# Nanobody substitutions against a nucleoside 2-deoxyribosyltransferase

Target, nucleoside 2-deoxyribosyltransferase from Bacillota: MKKRKIYIAAPLFNEGERAFNERIDAILRDCGHETFLPQREGGCVADLPDMIEGMPKRKYLFKLDCAHMDWCDTLLFLFDGRVPDEGACFELGYCYARGKDCIGYKTDARSFIDGYDNVMLHGAPERVLHSEEELRDFFMAEDC

Starting nanobody, numbered sequentially like the target: EVQLVESGGGLVQAGGSLRLSCVASGIDFGDNVIAWYRQPPGNERDWVATILLGVRIYADSVKGRFTVSRDNAKNTLYLQMNSLEPEDTATYYCWDRDNDIWGQGTLVTVSS

The two are predicted to dock like this:
Amino acid sequence: MKKRKIYIAAPLFNEGERAFNERIDAILRDCGHETFLPQREGGCVADLPDMIEGMPKRKYLFKLDCAHMDWCDTLLFLFDGRVPDEGACFELGYCYARGKDCIGYKTDARSFIDGYDNVMLHGAPERVLHSEEELRDFFMAEDC
Amino acid sequence: EVQLVESGGGLVQAGGSLRLSCVASGIDFGDNVIAWYRQPPGNERDWVATILLGVRIYADSVKGRFTVSRDNAKNTLYLQMNSLEPEDTATYYCWDRDNDIWGQGTLVTVSS
């Protein structure tokens, strides 16, 4: 069984996005993978103290997320949402540059230009999946 | 010259314990993100644990058995390994992520 360590990069600022992300996380765990889901592991930035052991909280959170991107072998980028998430786009670029497996997930039929999303977001993932069936098939294909 | 030097590896029987050390010279660990990785024989390097300030993050395979800590006064990172299993056999590496510096590794062999 090929167990993956998956960083889930997604928008997380409303209840719909967070619920969607939880559903995707559950599917990946059901397939036998280990996941990092920022909304589960981190709290709201506003609820954190301004300084964490002498480090500004935003610097701390950046380092923490980078540590998890270093941990992962796979980044799953969720396109769905009002717009692609700025933080998730950074995470995709980081993982792409580090040679991680980058996979996209998009069920939203909307596109930016000529039926495509932004060229950087479309080009970085090696595959984009379009349904829960495709997601399960891809992540279960060899050893789930 | 900037170096990370791991030590404390060796042969131990299953169920045993070891404590690994990683001493930095030429830099201070400070509040850098520091991690332990391991490379089993014939396999890729796998993440084991990371320390960022008071936060300690562990791979599921070692959670509850391994503890990472640091002593900034001694500029040293530690990995306490308990309840060792043969599957823990690997070369263990220290990594200063902020400076992108690796140590040379220390070999841990767990016999059954």

All structures and binding outcomes here were predicted by computation, and none was measured in an assay.

## The CDRs and the target's E53–M55 loop

D31->Y + L52->T + I57->L made predicted binding far weaker than the starting design's, with no reliable pose. Originally, D31 in CDR1 lay against target M55, while in CDR2, L52 met target Y60, K63 and L64, and I57 met target H68. Small, polar threonine may have covered that helical patch poorly.

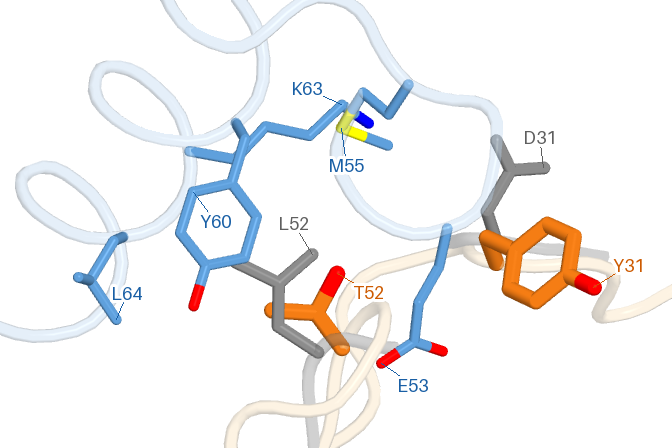
L52->T and D31->Y, overlaid on the earlier pose near target M55, Y60, K63 and L64, with old side chains gray, new ones orange and target residues blue. Each close-up shows one of several predicted models, with close polar atoms joined by dashes; some don't hold up in repeat predictions, and the text doesn't count them.

L53->W + D98->Q also gave much weaker predicted binding and could not be placed with confidence. L53 had nestled against target E53, M55 and Y60, and D98 in CDR3 had formed a salt bridge with target K63. Added bulk, lost charge or both could have been responsible.

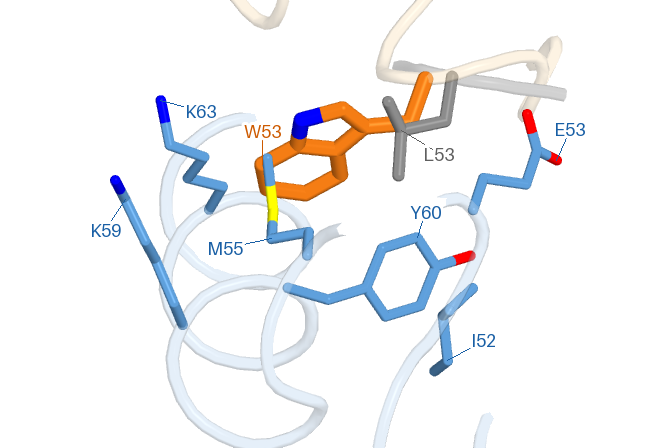
L53->W, overlaid on the earlier pose near target E53, M55 and Y60.

With D31->A + W95->L, predicted binding was weaker. Alanine only grazed target M55, leucine lost the tryptophan's contact with target D70, and the binder's R97 came away from target C66. Both smaller side chains apparently left surface uncovered.

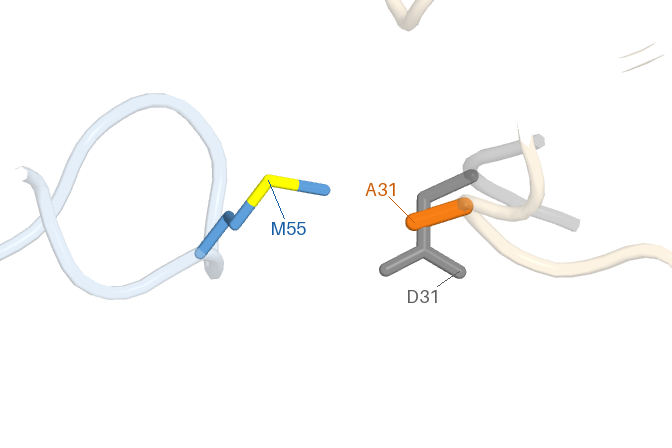
D31->A beside target M55.

L53->R + V55->L + I57->Q weakened predicted binding too. R53 hydrogen-bonded to the backbone of target E53, Q57 to target H68, and D31 through a backbone bond to target K63. However, positions 53 and 55 both left target Y60, with L55 moving to target L64. The new bonds perhaps did not repay that lost aromatic packing.

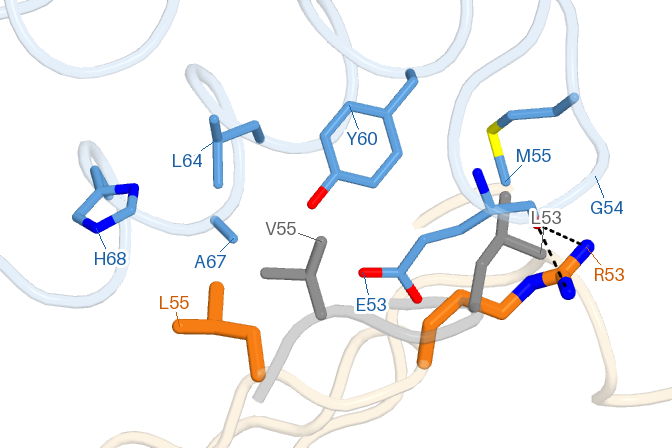
L53->R and V55->L among target E53, M55, Y60 and L64.

Predicted binding fell sharply for D31->N + L53->K + I57->P, which had no dependable pose. Lysine put a charge where leucine had met target M55 and Y60, and proline may have distorted CDR2 beside target H68.

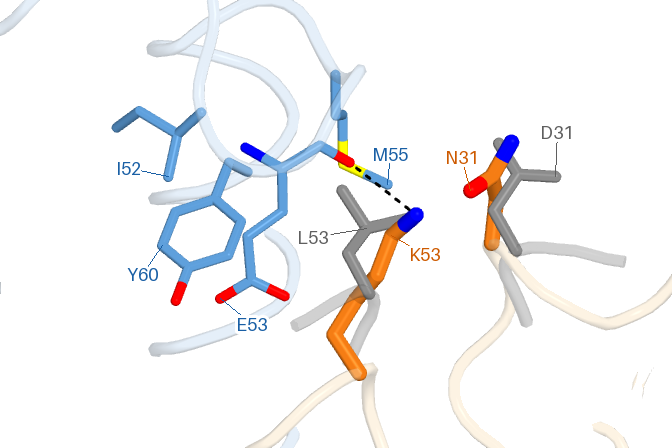
L53->K and D31->N near target E53, M55 and Y60.

V33->T + G54->N + D98->G was likewise far weaker in predicted binding, its placement uncertain. The binder's V33 and D98 had both engaged target K63, and its G54 had made a backbone hydrogen bond with target E53. Removing both nonpolar contact and countercharge around that lysine was a plausible cause.

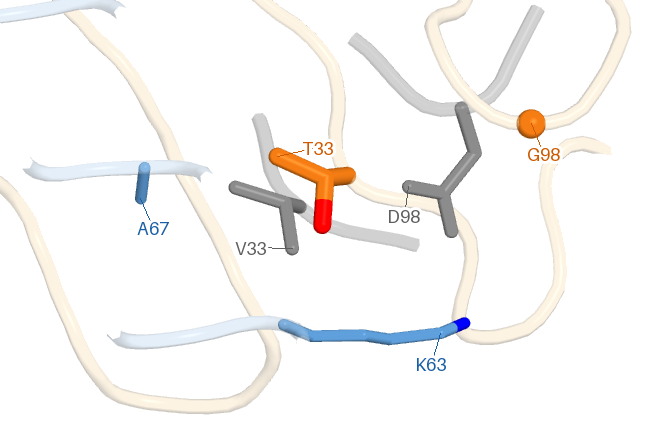
V33->T and D98->G near target K63 and A67.

## CDR3 and the target helices

N32->D + V55->W + R97->S produced far stronger predicted binding, and this mutant replaced the starting design as the incumbent. W55 traded valine's contact with target Y60 for a broad seat on target L64, A67 and H68, displacing I57 from the histidine. S97 gave up arginine's salt bridge to target D70 but hydrogen-bonded to target D70, Y94 and R98.

Target R98 also gained packing from W95 and a salt bridge from D100, perhaps because a bulky, like-charged neighbor had gone. V33 reached target A67, while D32 only brushed target K63. No single substitution could be credited.

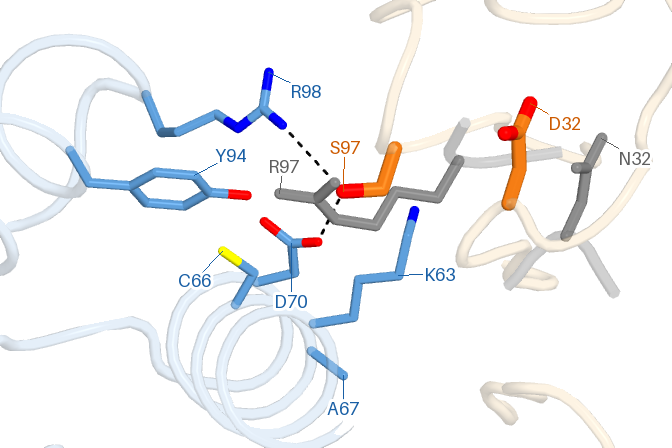
R97->S and N32->D near target K63, D70, Y94 and R98.

V33->N + W95->Y + S97->W left predicted binding much weaker than the new incumbent's, with no trustworthy pose. Tryptophan probably crowded the polar site where serine had bonded, and asparagine seemed ill suited to valine's place against target K63 and A67.

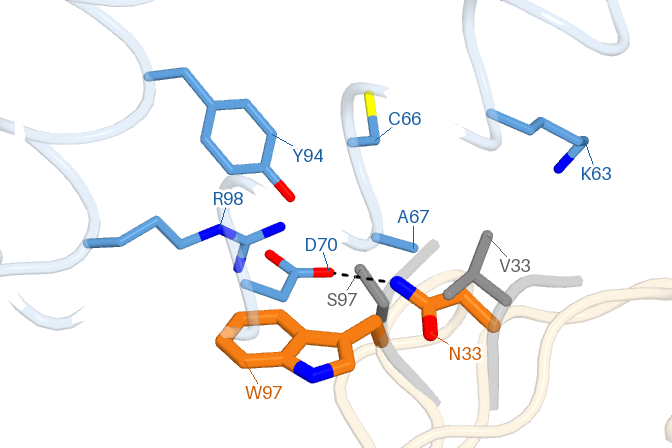
S97->W and V33->N near target K63, A67, D70 and R98.

For S97->D + D98->Y, predicted binding was again far weaker and the pose unresolved. The pair put an acid next to target D70 and removed the one that had paired with target K63, both plausibly unfavorable.

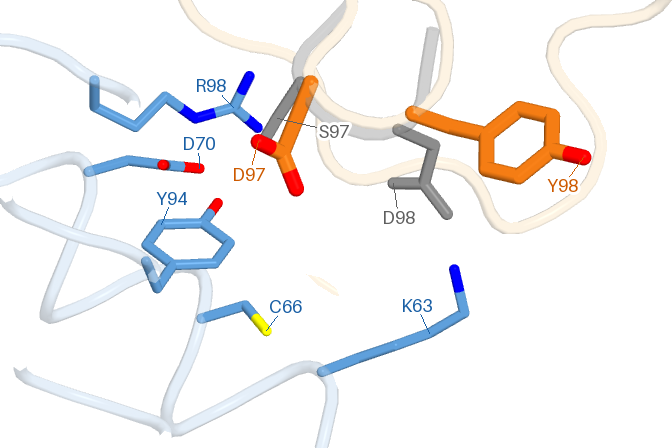
D98->Y and S97->D, overlaid on the earlier pose near target K63, D70 and R98.

T50->M + G54->I + W95->Y greatly weakened predicted binding. In CDR2, M50 extended threonine's faint touch on target A67 into packing on A67 and W71, but I54 lost the backbone bond to target E53. Y95 hydrogen-bonded to target R98 instead of packing on it and D70, and S97 lost a bond to that arginine. These losses seemed to outweigh the added contact.

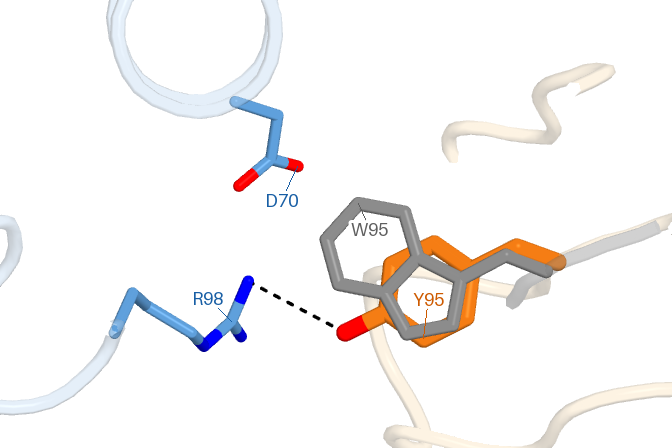
W95->Y beside target D70 and R98.

## CDR1 and CDR2 around target Y60 and K63

D31->E + G54->S strengthened predicted binding, and the mutant became the incumbent. E31 stayed against target M55 and added a backbone hydrogen bond with target K63. S54 kept the backbone bond to target E53 and added a side-chain bond. Both appeared to extend contacts without sacrificing existing ones.

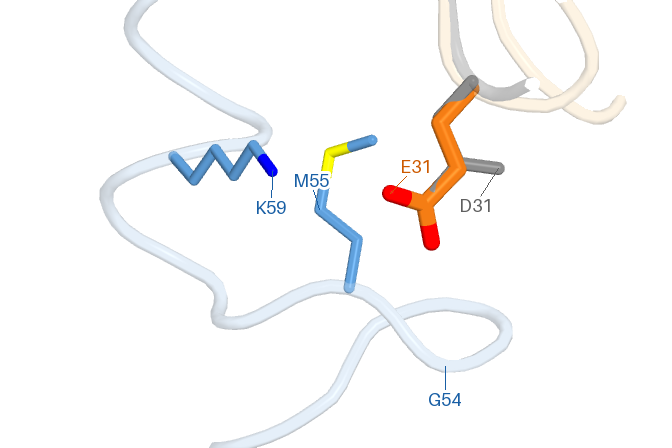
D31->E near target M55 and K59.

Predicted binding was far weaker with L53->N + S97->E, and no convincing pose emerged. Asparagine offered little nonpolar surface for target M55 and Y60, while glutamate may have repelled target D70.

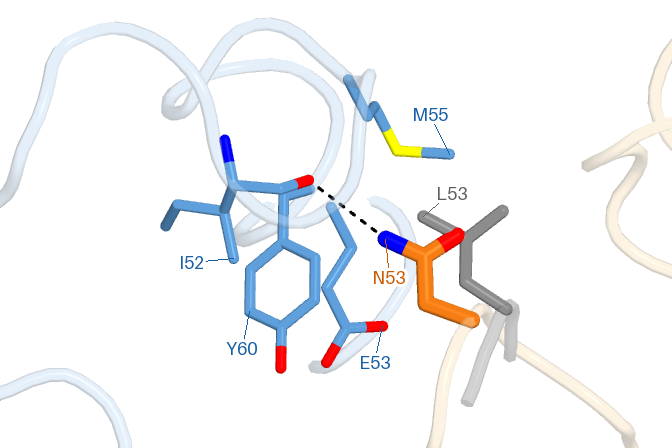
L53->N near target E53, M55 and Y60.

E31->S + L52->E + S54->T brought a large drop in predicted binding and an uncertain pose. Glutamate at 52 would have set a charge against target Y60 and L64, probably at a cost. Serine also shortened the reach toward target M55, and threonine added a branch beside target E53.

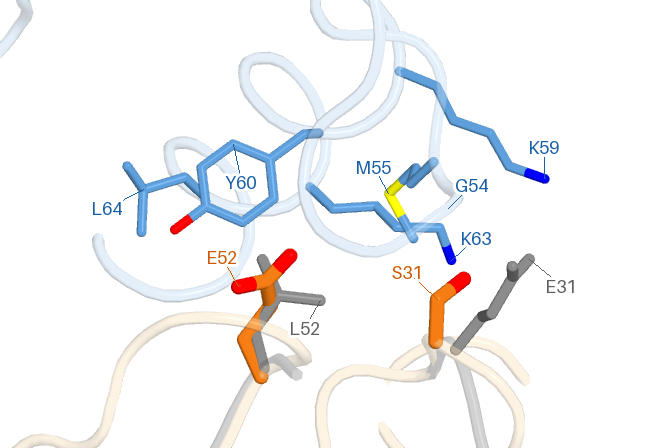
L52->E and E31->S, overlaid on the earlier pose near target M55, Y60, K63 and L64.

L52->E + L53->M + I57->V was much weaker in predicted binding as well, without a settled pose. Methionine was a conservative replacement and I57 had only skimmed target W71, so suspicion again fell on the charge at 52.

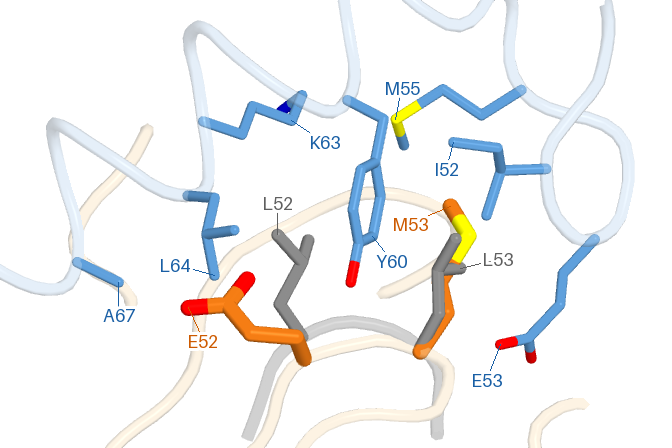
L52->E and L53->M, overlaid on the earlier pose near target M55, Y60 and L64.

V33->Y + L53->N + I57->W yielded far weaker predicted binding. Y33 gained hydrogen bonds to target D70 and the C66 backbone, and W57 covered target H68 and W71. But N53 exchanged leucine's packing for a bond to the target E53 backbone. E31 lost its bond to target K63, W55 left target A67, and W95 left target R98. The added rings may have pushed established contacts apart.

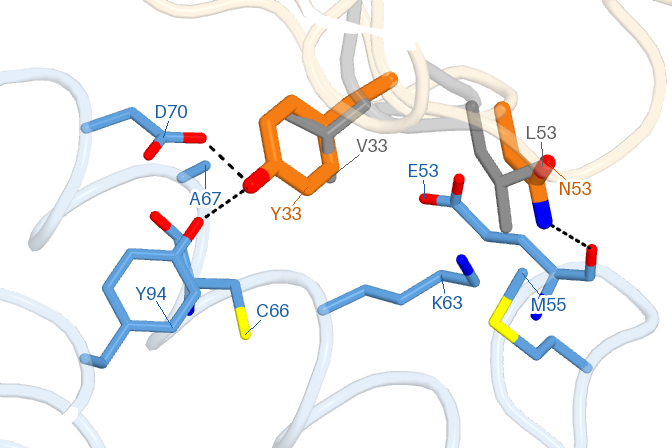
V33->Y and L53->N near target E53, M55, C66 and D70.

With E31->D + L52->I + L53->R, predicted binding became much weaker and the pose unreliable. Position 31 reverted to the shorter acid, and both leucines facing target Y60 changed. Their shape may have mattered as well as their nonpolar character.

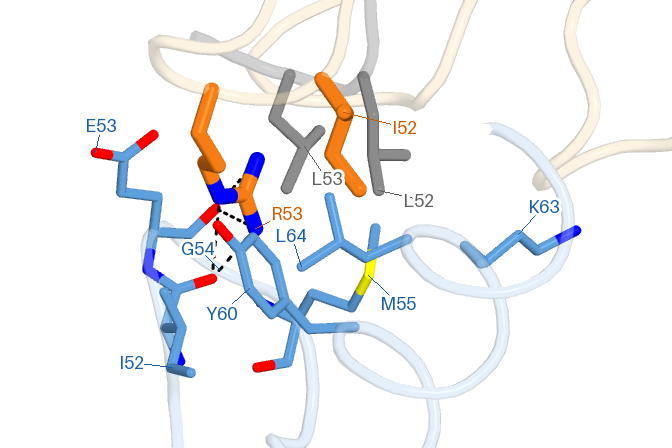
L53->R and L52->I near target E53, M55, Y60 and L64.

## Binder positions facing target C66, W71 and R98

V33->I + D100->E left predicted binding about the same, and the incumbent stayed. I33 added target C66 to valine's contacts, while E100 kept the salt bridge to target R98 and also packed against it. The extra contact brought no evident benefit.

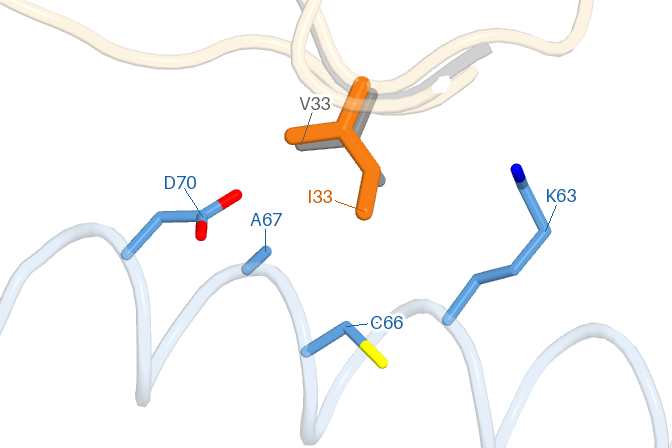
V33->I among target K63, C66 and A67.

V33->I + I34->M + I57->K gave stronger predicted binding, and the mutant became the incumbent. I33 again reached target C66, position 34 in CDR1 still made no lasting contact, and S97 lost its bond to target Y94. Where isoleucine had scarcely met the target, K57 lay along target H68 and W71 and formed a salt bridge with target E34. Lysine was the likeliest contributor, although it was never tried alone.

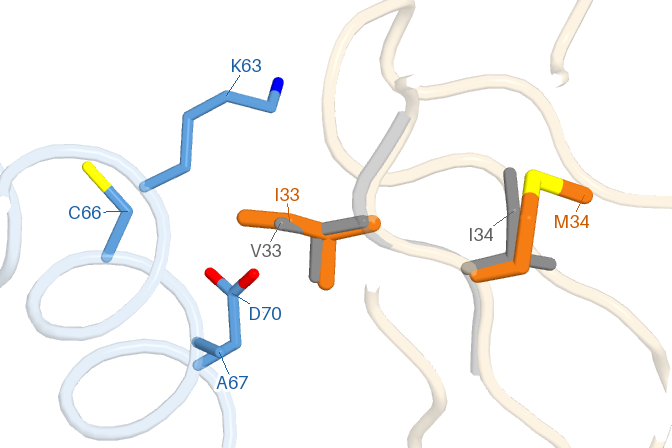
V33->I and I34->M near target K63, C66 and A67.

## The whole interface

That last mutant was the best overall, with a confidently modelled interface and far stronger predicted binding than the start. It carried D31->E + N32->D + V33->I + I34->M + G54->S + V55->W + I57->K + R97->S.

Final nanobody: EVQLVESGGGLVQAGGSLRLSCVASGIDFGEDIMAWYRQPPGNERDWVATILLSWRKYADSVKGRFTVSRDNAKNTLYLQMNSLEPEDTATYYCWDSDNDIWGQGTLVTVSS

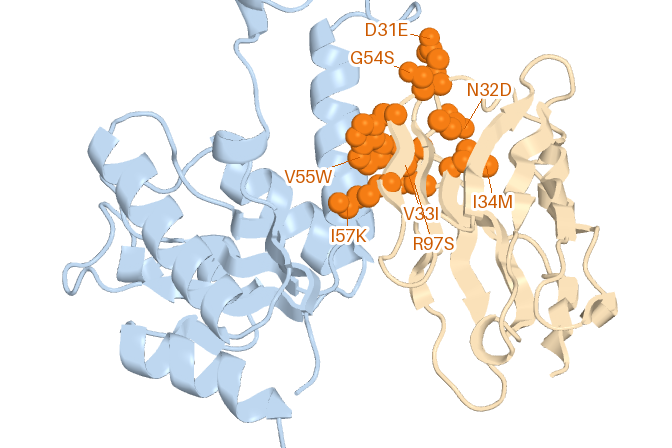
The final complex, with the target pale blue, the binder pale orange and side chains that differ from the start as orange spheres.

The predictions favored a nonpolar center: leucines at binder positions 52 and 53 around target Y60, tryptophan at 55 across target L64, A67 and H68, and valine or isoleucine at 33. Framework W47 rested on target W71, and W95 on target D70 and R98.

Around this center they favored complementary charges, with binder E31, D98 and an acid at 100 facing target K59, K63 and R98, respectively, and binder K57 facing target E34. Small serines suited 54 and 97, where they bonded to target E53 and to target D70 and R98.

Because substitutions came in groups, the warnings remained inferences. The predictions disfavored replacing either leucine, W95 or D98, putting a polar or aromatic residue at 33, going larger than serine at 54, or placing an acid or bulky ring at 97. New hydrogen bonds tended not to compensate when established packing was lost.